# Pairing a minibinder with a LysR substrate-binding domain

An exposed β-strand offers a binder backbone hydrogen bonds, but water satisfies those groups too, so a partner must also fit the side chains around it. Here that means covering an aromatic, greasy surface while accommodating the polar and charged groups along its border. The target is a LysR substrate-binding domain-containing protein from Betaproteobacteria, and the binder is a 64-residue miniprotein. Nothing here comes from a binding experiment: every structure and outcome is a prediction.

Target sequence: MPETHVAWTLCETRSVLVASPDYLQRRGAPADPQALAGHDCLGYRRAGGVLSWRFEPAGGGAQVSVPTRGCFAANNSEALREAAIGGLGLAVLSDFTAQRALLDGLLVPVLPDWRPVGLFGDSLCAIRPYSPTVPKAVQVFVAWLREALKEGFPLPR

Starting binder: MIYLEITNDQELFLIFEDGDVVPLGSFYLDEDGEVRLEEAEEIPEDVSSQNVSLIRSIFAALEN

Predicted complex (target, then binder):
Amino acid sequence: MPETHVAWTLCETRSVLVASPDYLQRRGAPADPQALAGHDCLGYRRAGGVLSWRFEPAGGGAQVSVPTRGCFAANNSEALREAAIGGLGLAVLSDFTAQRALLDGLLVPVLPDWRPVGLFGDSLCAIRPYSPTVPKAVQVFVAWLREALKEGFPLPR
Amino acid sequence: MIYLEITNDQELFLIFEDGDVVPLGSFYLDEDGEVRLEEAEEIPEDVSSQNVSLIRSIFAALEN
């Protein structure tokens, strides 16, 4: 199919590893990705499979991949978020999925010096149909939208 | 990659990599030239919960 749209990046999206304060009080916070082997990892998994999570250091450097284990498996991030809030384990969530729970203190970041990678997409883009004449209201909206989302979905420190 | 489609009829859709296409609503410019949003009446039941979470987060960001 010929391309009929033009596109702009609105913002980046990121993943974050989270857990409830209650879970961390019971199990302690992992100090590095290798320590995840001793934790309950809530994941997107098929029965019988071993899921690995990948991380990169926040300051840059080589990615690491760690095997994870846990009984909980889901095919949606809302279920993973709610399980993590309930104290069942650690979850990797997109910033937009976790943002409110992090702001409210229901979840906290885990391994904050490491960024989960490879599980979710990393950007939100706007698109519109190509046209030699773009309606004025669309032009104004696009400019407004880019400004409104330029900060993305910021997470608390 | 997630796409926010803006149509020439001033309608808004989210397009997700898994093939979901979800209406968000529409926009117009008021008398002062300010953007106003009209949210879609209902999110389809077959939309994944991650996509619902993104939709709500976009509206929260746009309300400010």
């Amino acid at each position: 199919m010929p391309e009929t749209h033009v596109a702009w990046t609105l913002c980046e999206t990121r993943s974050v590893l989270v857990a409830s304060p209650d879970y961390l009080q019971r199990r302690g916070a992992p100090a590095d990705p290798q320590a995840l082997a001793g934790h309950d990892c809530l994941g997107y998994r098929r029965a019988g499979g071993v899921l690995s999570w990948r991380f990169e250091p926040a300051g840059g450097g080589a990615q690491v991949s760690v095997p994870t284990r846990g009984c909980f498996a889901a095919n949606n991030s809302e279920a993973l978020r709610e399980a993590a809030i309930g104290g069942l384990g650690l979850a990797v969530l997109s910033d937009f999925t976790a943002q409110r729970a992090l702001l409210d203190g229901l979840l906290v970041p885990v391994l904050p010096d490491w960024r989960p990678v490879g599980l979710f997409g990393d950007s939100l883009c706007a698109i519109r149909p190509y046209s030699p004449t773009v309606p004025k209201a669309v032009q104004v909206f696009v400019a407004w939208l880019r400004e409104a989302l330029k900060e993305g979905f910021p997470l608390p420190r | 990659m997630i796409y926010l489609e803006i149509t020439n009829d001033q309608e808004l859709f989210l397009i997700f990599e898994d093939g979901d296409v979800v209406p968000l609503g529409s926009f117009y410019l008021d008398e002062d030239g300010e953007v106003r949003l009209e949210e879609a009446e209902e999110i389809p039941e077959d939309v994944s919960s991650q996509n619902v979470s993104l939709i709500r987060s976009i509206f929260a960001a746009l309300e400010n």

The binder's first strand pairs with target residues Ser123 to Ile127. The rest of its sheet covers the target helix bearing Ala137, Phe141 and Trp144, while its own helix runs past the target's Glu78 and Phe96. Each new design is compared with the working design, the best so far.

## The paired strand and its neighbours

The first design combines L4M, E5Q, L12Q and S57D, and predicted affinity falls. Binder Met4 keeps the strand pairing, but Gln5 loses a hydrogen bond to target His5, and Gln12 only grazes target Phe141, where leucine had rested. Binder Asp57 gains a salt bridge to target Arg81 but also sits near the like charge of Glu78. Weaker nonpolar contact and repulsion are both plausible costs, though the swaps cannot be separated.

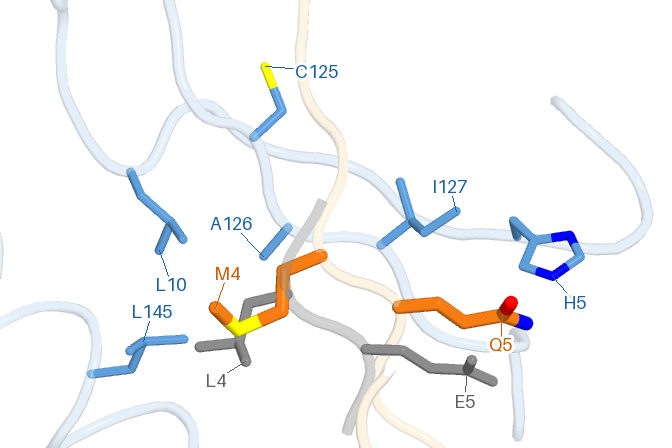
L4M and E5Q near target His5, Cys125, Ile127 and Leu145, with old side chains gray, new ones orange and target residues blue. Here and below, any dashes link polar atoms that lie close in one sampled model; the text goes by what most predictions agree on, which may be fewer bonds.

With I2K, L14Y, F27L and L29T together, the modelled interaction gets weaker. Binder Lys2 lacks the backbone hydrogen bonds that isoleucine made to target Ser123 and Cys125, and Tyr14 finds no lasting partner. The smaller Leu27 and Thr29 cover less of the target helix, keeping Phe141 but giving up Val138 and most of their contact with Ala137. Both the pairing and its nonpolar flank erode, and either could be responsible.

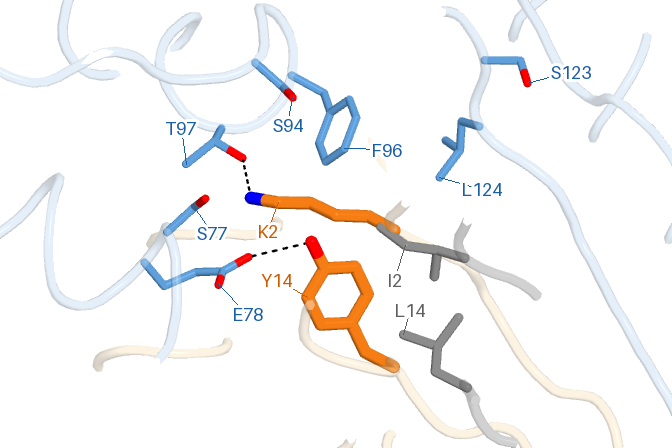
I2K and L14Y, with target Phe96, Ser123 and Leu124.

L14F on its own improves the modelled interface and enters the working design. Phenylalanine only brushes target Leu124, just as leucine did, so direct contact does not explain the gain. Elsewhere, binder Gln10 reaches target Ala137 and binder Gln50 meets target Tyr44 and Asn75, while binder Leu37 leaves the target helix. The ring may act indirectly, by adjusting how the binder sits.

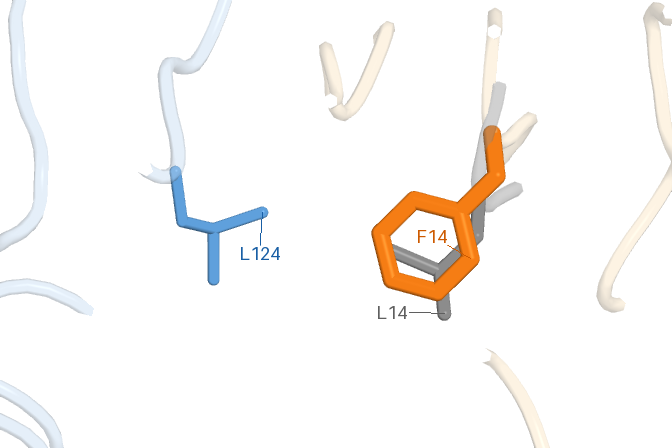
L14F beside target Leu124.

## The two nonpolar patches

A61Y leaves predicted affinity about where it was, and the swap is set aside. The binder's alanine touches target Phe96 and Phe153. Tyrosine gives up Phe96, reaches Gln99 and Leu149, and hydrogen-bonds to the backbone of Gly152. Binder Ser49 and Ser53 meanwhile lose hydrogen bonds, so gains and losses may cancel.

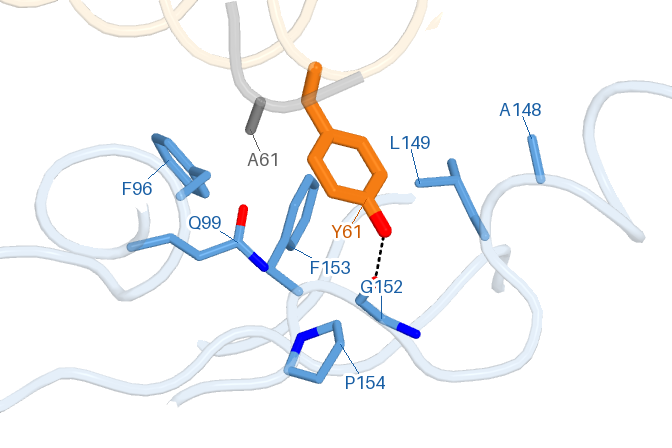
A61Y among target Phe96, Gln99, Leu149, Gly152 and Phe153.

In the binder's fourth strand, V35P is predicted to destabilize the complex. Valine lies against target Phe141 and Trp144, whereas proline keeps Trp144 and trades Phe141 for Val140. Proline also lacks an amide hydrogen and restricts the backbone, so it probably suits this strand poorly.

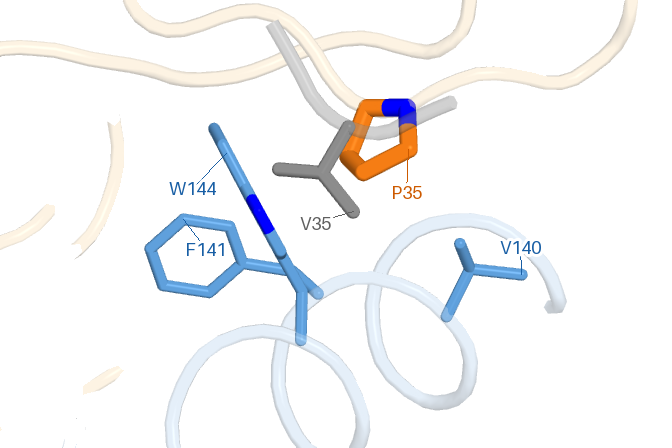
V35P against target Val140, Phe141 and Trp144.

Predicted affinity rises with L54F, which joins the working design. From the binder's helix, leucine reaches target Phe96, while phenylalanine contacts both Phe96 and Phe120. A broad ring between these aromatic residues can bury more nonpolar surface, which likely outweighs the hydrogen bonds lost at binder Gln50, Ser53 and Ser57.

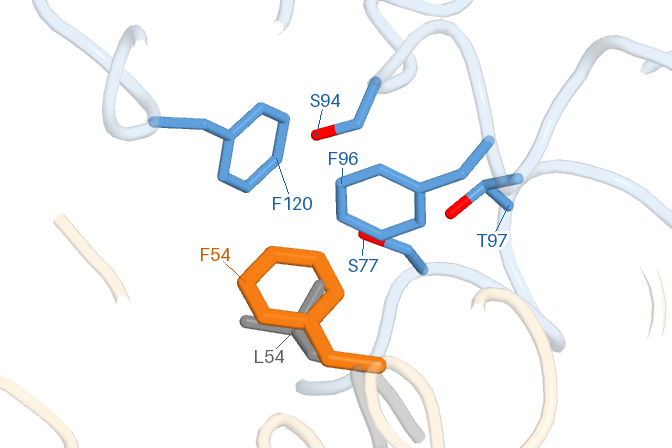
L54F with target Phe96 and Phe120.

## The ends of the first strand

The loop swap N8D makes the modelled interaction weaker. The binder's asparagine rests on target Pro135, and aspartate exchanges that contact for a salt bridge with Arg128. Binder Leu4 also loses target Leu10 and Leu145. An exposed ion pair competes with water and may not repay the lost packing in this setting.

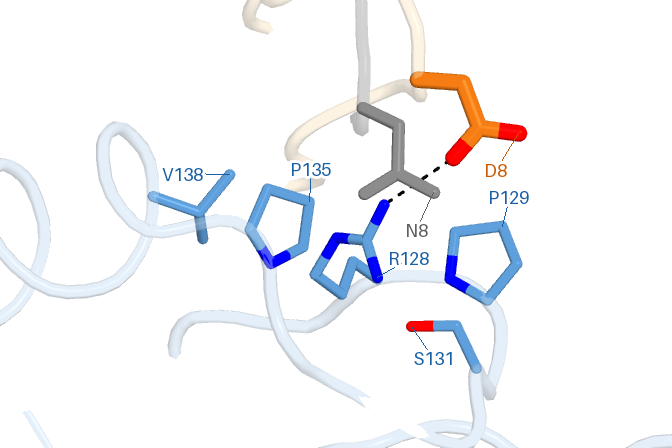
N8D near target Arg128 and Pro135.

At the binder's N-terminus, M1Q sends predicted affinity sharply lower. Glutamine still lies against target Cys125, as methionine did, although binder Leu4 loses target Leu10 and binder Val35 loses target Val140. A polar amide may be unwelcome beside the cysteine, but the contacts do not account for so large a drop.

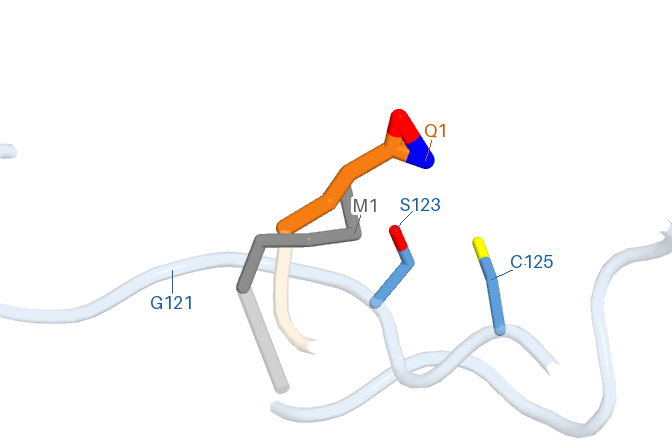
M1Q next to target Ser123 and Cys125.

## The binder helix and the surrounding surface

The next design carries L29K, S53Y, F54Y and S57N, and the modelled interface deteriorates badly. Binder Lys29 loses target Ala137 and hardly reaches Val140. In the binder's helix, Tyr53 loses serine's hydrogen bond to the backbone of target Glu78, Tyr54 brings a hydroxyl to the Phe96 and Phe120 patch, and Asn57 gains a hydrogen bond to target Arg81. Polar groups at nonpolar contacts could be the cost, but no single swap can be blamed.

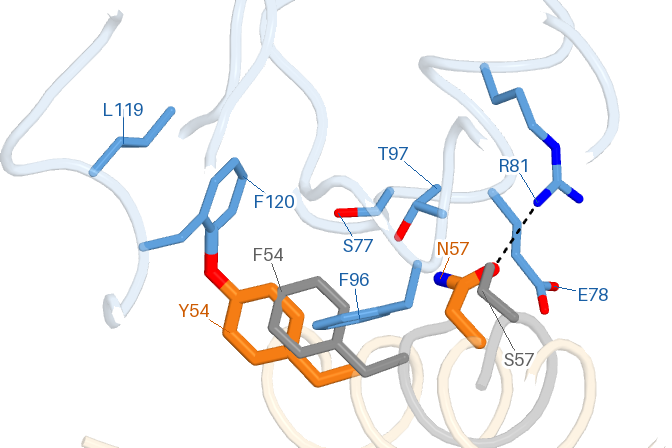
S57N and F54Y, with target Arg81, Phe96, Thr97 and Phe120.

E45D makes no appreciable difference to predicted affinity and is not kept. Neither acid holds a contact with the target from this binder loop, so shortening the side chain while keeping its charge has little to act on.

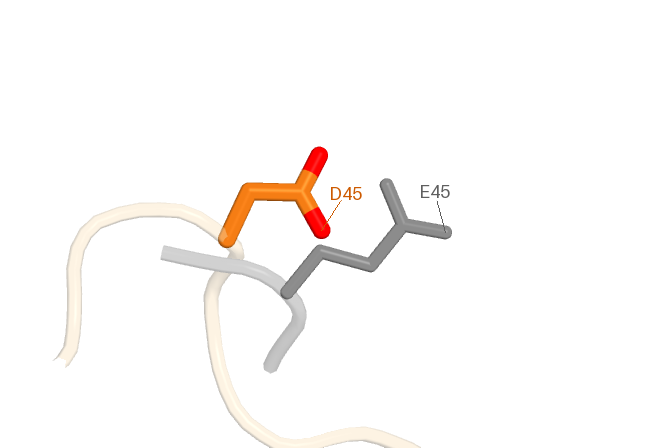
E45D, with no target residue close enough to be drawn.

When Y3M, N8D, F14L and I55A arrive together, predicted affinity is higher, and all four pass into the working design. Binder Met3 keeps target Ile127 but lets go of Cys125, and Asp8 now stays on target Pro135. Neither the restored Leu14 nor Ala55 holds a target contact. Elsewhere, binder Leu37 regains target Trp144 and binder Ser57 hydrogen-bonds to target Thr97.

The credit cannot be divided. N8D alone was unfavorable and L14F alone was favorable, so either their effects depend on context or the other swaps outweigh them.

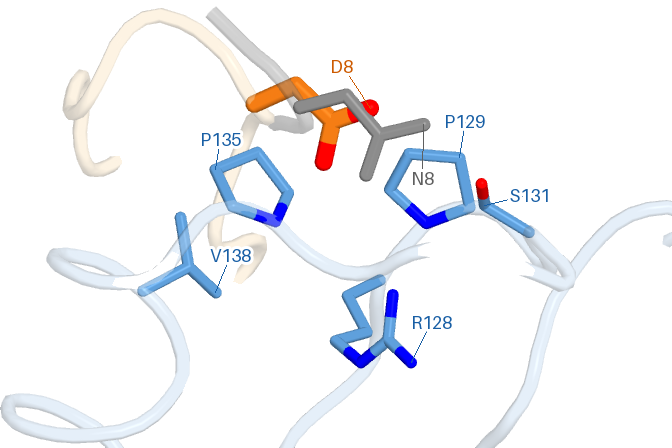
N8D, one of the swaps in this design, near target Arg128 and Pro135.

The modelled interaction holds level with R56H, so arginine stays. Binder Arg56 forms a salt bridge with target Glu78. Histidine substitutes a hydrogen bond, and binder Ser57 also bonds to that glutamate, which suggests that neutral partners can serve it about equally well.

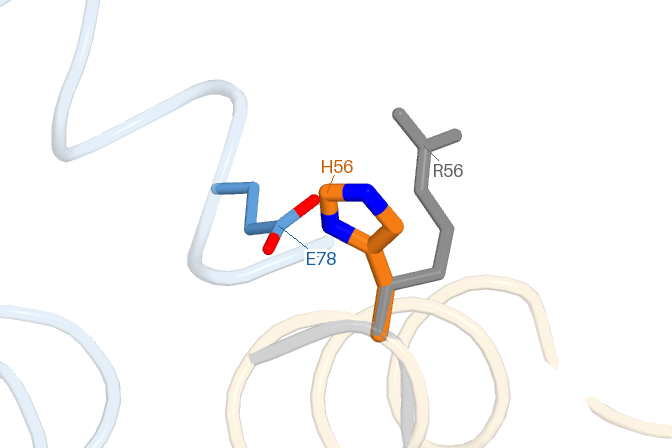
R56H facing target Glu78.

Predicted affinity is lower with I58F. The binder's isoleucine contacts target Phe96, and phenylalanine extends to Leu124, Leu149 and Phe153 as well. Further up the helix, however, binder Ser49 and Gln50 lose hydrogen bonds to target Asn76 and the Ser77 backbone. The larger ring may shift the helix, gaining local contact at the expense of the overall fit.

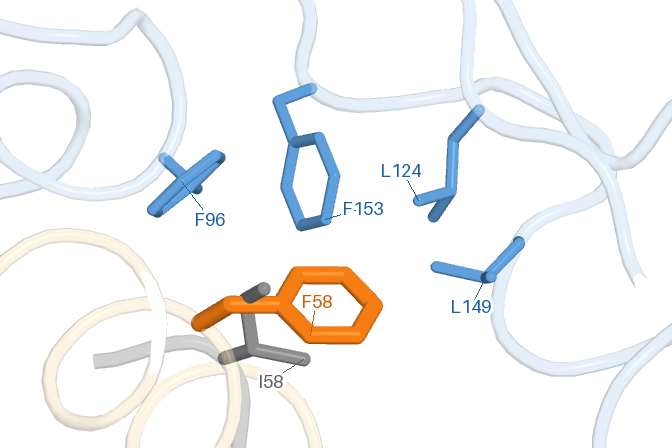
I58F among target Phe96, Leu124, Leu149 and Phe153.

## Across the sheet and its borders

F27I is predicted to destabilize the complex severely. Binder Phe27 spans target Ala137, Val138 and Phe141, and isoleucine loses Ala137. Binder Val35 and Leu37 also come away from target Trp144, and binder Asp8 from target Pro135. Since isoleucine is hydrophobic too, the ring's size and flat shape are probably what seat the sheet on this helix.

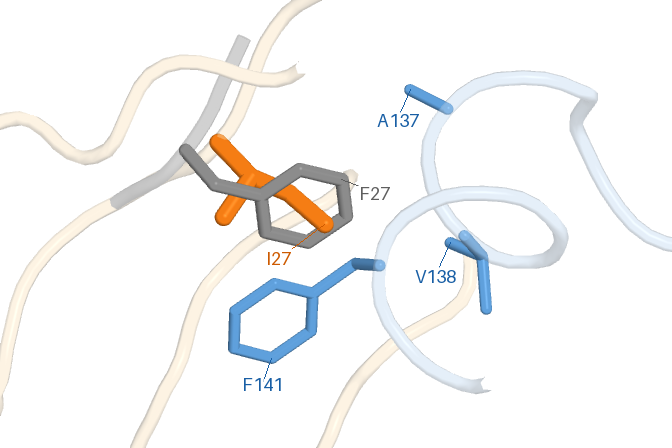
F27I against target Ala137, Val138 and Phe141.

Trimming the N-terminal side chain with M1A leaves the modelled interface essentially unchanged, and methionine remains. Alanine only skims target Ser123 and Cys125, but binder Met3 takes up contact with Cys125, and binder Asp8 pairs with target Arg128. Met1's bulk therefore seems dispensable here, and the earlier glutamine result may reflect polarity or the different neighbour at position 3.

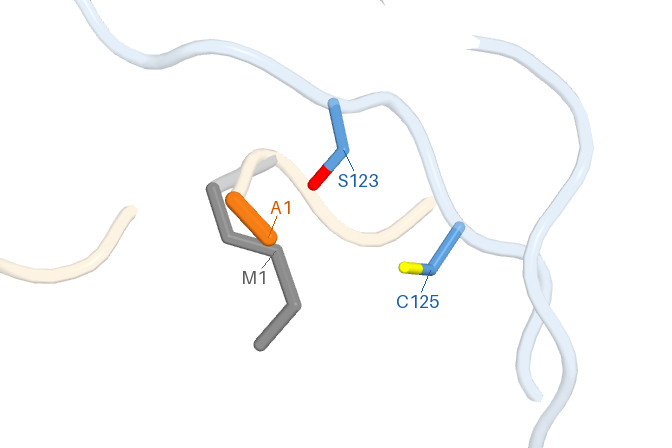
M1A beside target Ser123 and Cys125.

With V35F, predicted affinity falls. Phenylalanine keeps valine's contacts with target Phe141 and Trp144 and adds Val140, but binder Leu29 loses both Val140 and Ala137. The ring appears to displace its neighbour. Taken with the proline result, this suggests that compact, strand-friendly valine fits the position well.

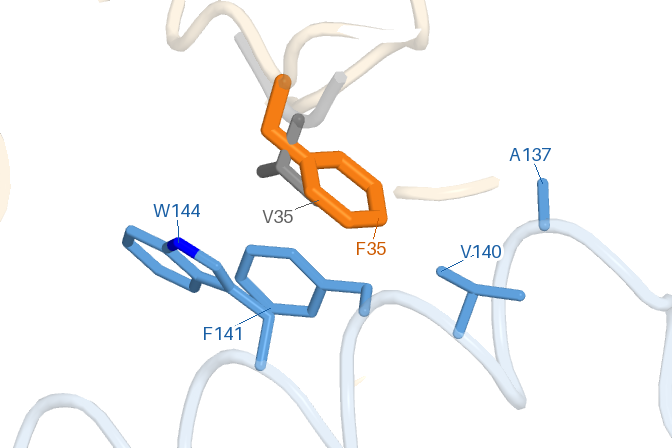
V35F with target Ala137, Val140, Phe141 and Trp144.

Combining L4K, F27I, V35P and S53G makes the modelled interaction far weaker, and the binder adopts a different pose. Binder Lys4 has neither leucine's backbone bonds to target Cys125 and Ile127 nor its contacts with Leu10 and Leu145. Gly53 loses target Asn76 and Glu78, while Ile27 and Pro35 still touch the target helix. A charge at a nonpolar position is plausibly costly, but F27I and V35P were each unfavorable alone, so lysine's share is unknown.

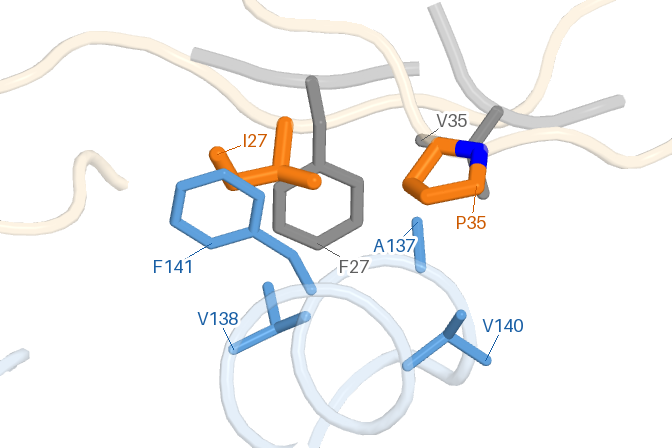
F27I and V35P near target Ala137, Val138, Val140 and Phe141, with the old binder laid onto the new pose.

R56K neither raises nor lowers predicted affinity noticeably, and the working design stands. The binder's lysine stays against target Glu78 without arginine's salt bridge. As with histidine, that ion pair appears to contribute little on balance.

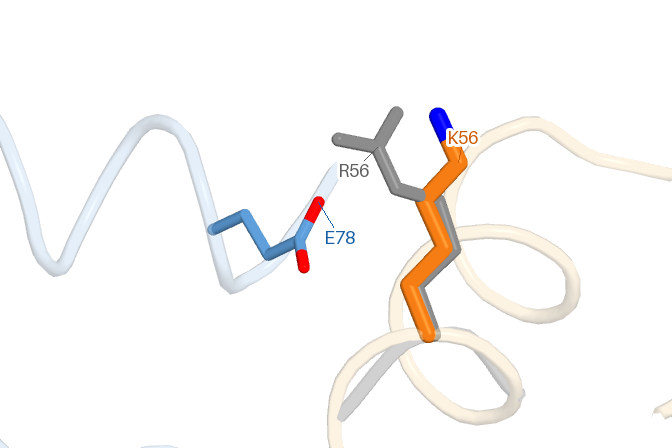
R56K beside target Glu78.

## The complex as a whole

The best design overall differs from the start by Y3M, N8D, L54F and I55A, position 14 having returned to leucine. Its predicted affinity is much higher than that of the starting binder, and its interface is modelled with confidence.

Final binder: MIMLEITDDQELFLIFEDGDVVPLGSFYLDEDGEVRLEEAEEIPEDVSSQNVSFARSIFAALEN

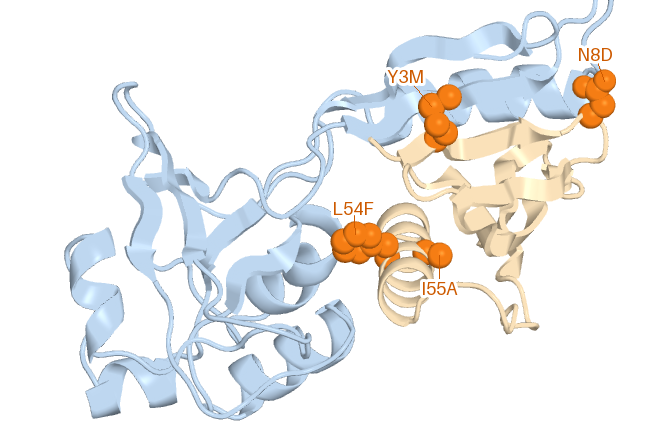
The whole final complex, with the target pale blue, the binder pale orange and side chains that differ from the start as orange spheres.

The predictions favor a binder that keeps Ile2, Leu4 and Ile6 paired with the target strand from Ser123 to Ile127, with nonpolar side chains filling in alongside. Over the target's Phe141 helix, they favor an aromatic ring at binder position 27 and a compact valine at 35. The leucines at 12 and 29 also look worth keeping, although they were changed only in combinations.

On the binder's helix, the preferred pattern is phenylalanine at 54, reaching target Phe96 and Phe120, with the smaller isoleucine at 58. Binder Ser49, Gln50, Ser53 and Ser57 supply hydrogen bonds along the polar border, while positions 45, 56 and 61 tolerate the swaps tried.

The models argue against glutamine at binder position 1, proline at 35, a smaller side chain at 27, and extra bulk at 35 or 58. Grouped swaps also caution against charges at the nonpolar positions 2, 4 and 29. A new salt bridge or a larger side chain is no assurance of higher predicted affinity, and is best judged by whether the surrounding strand pairing and packing survive.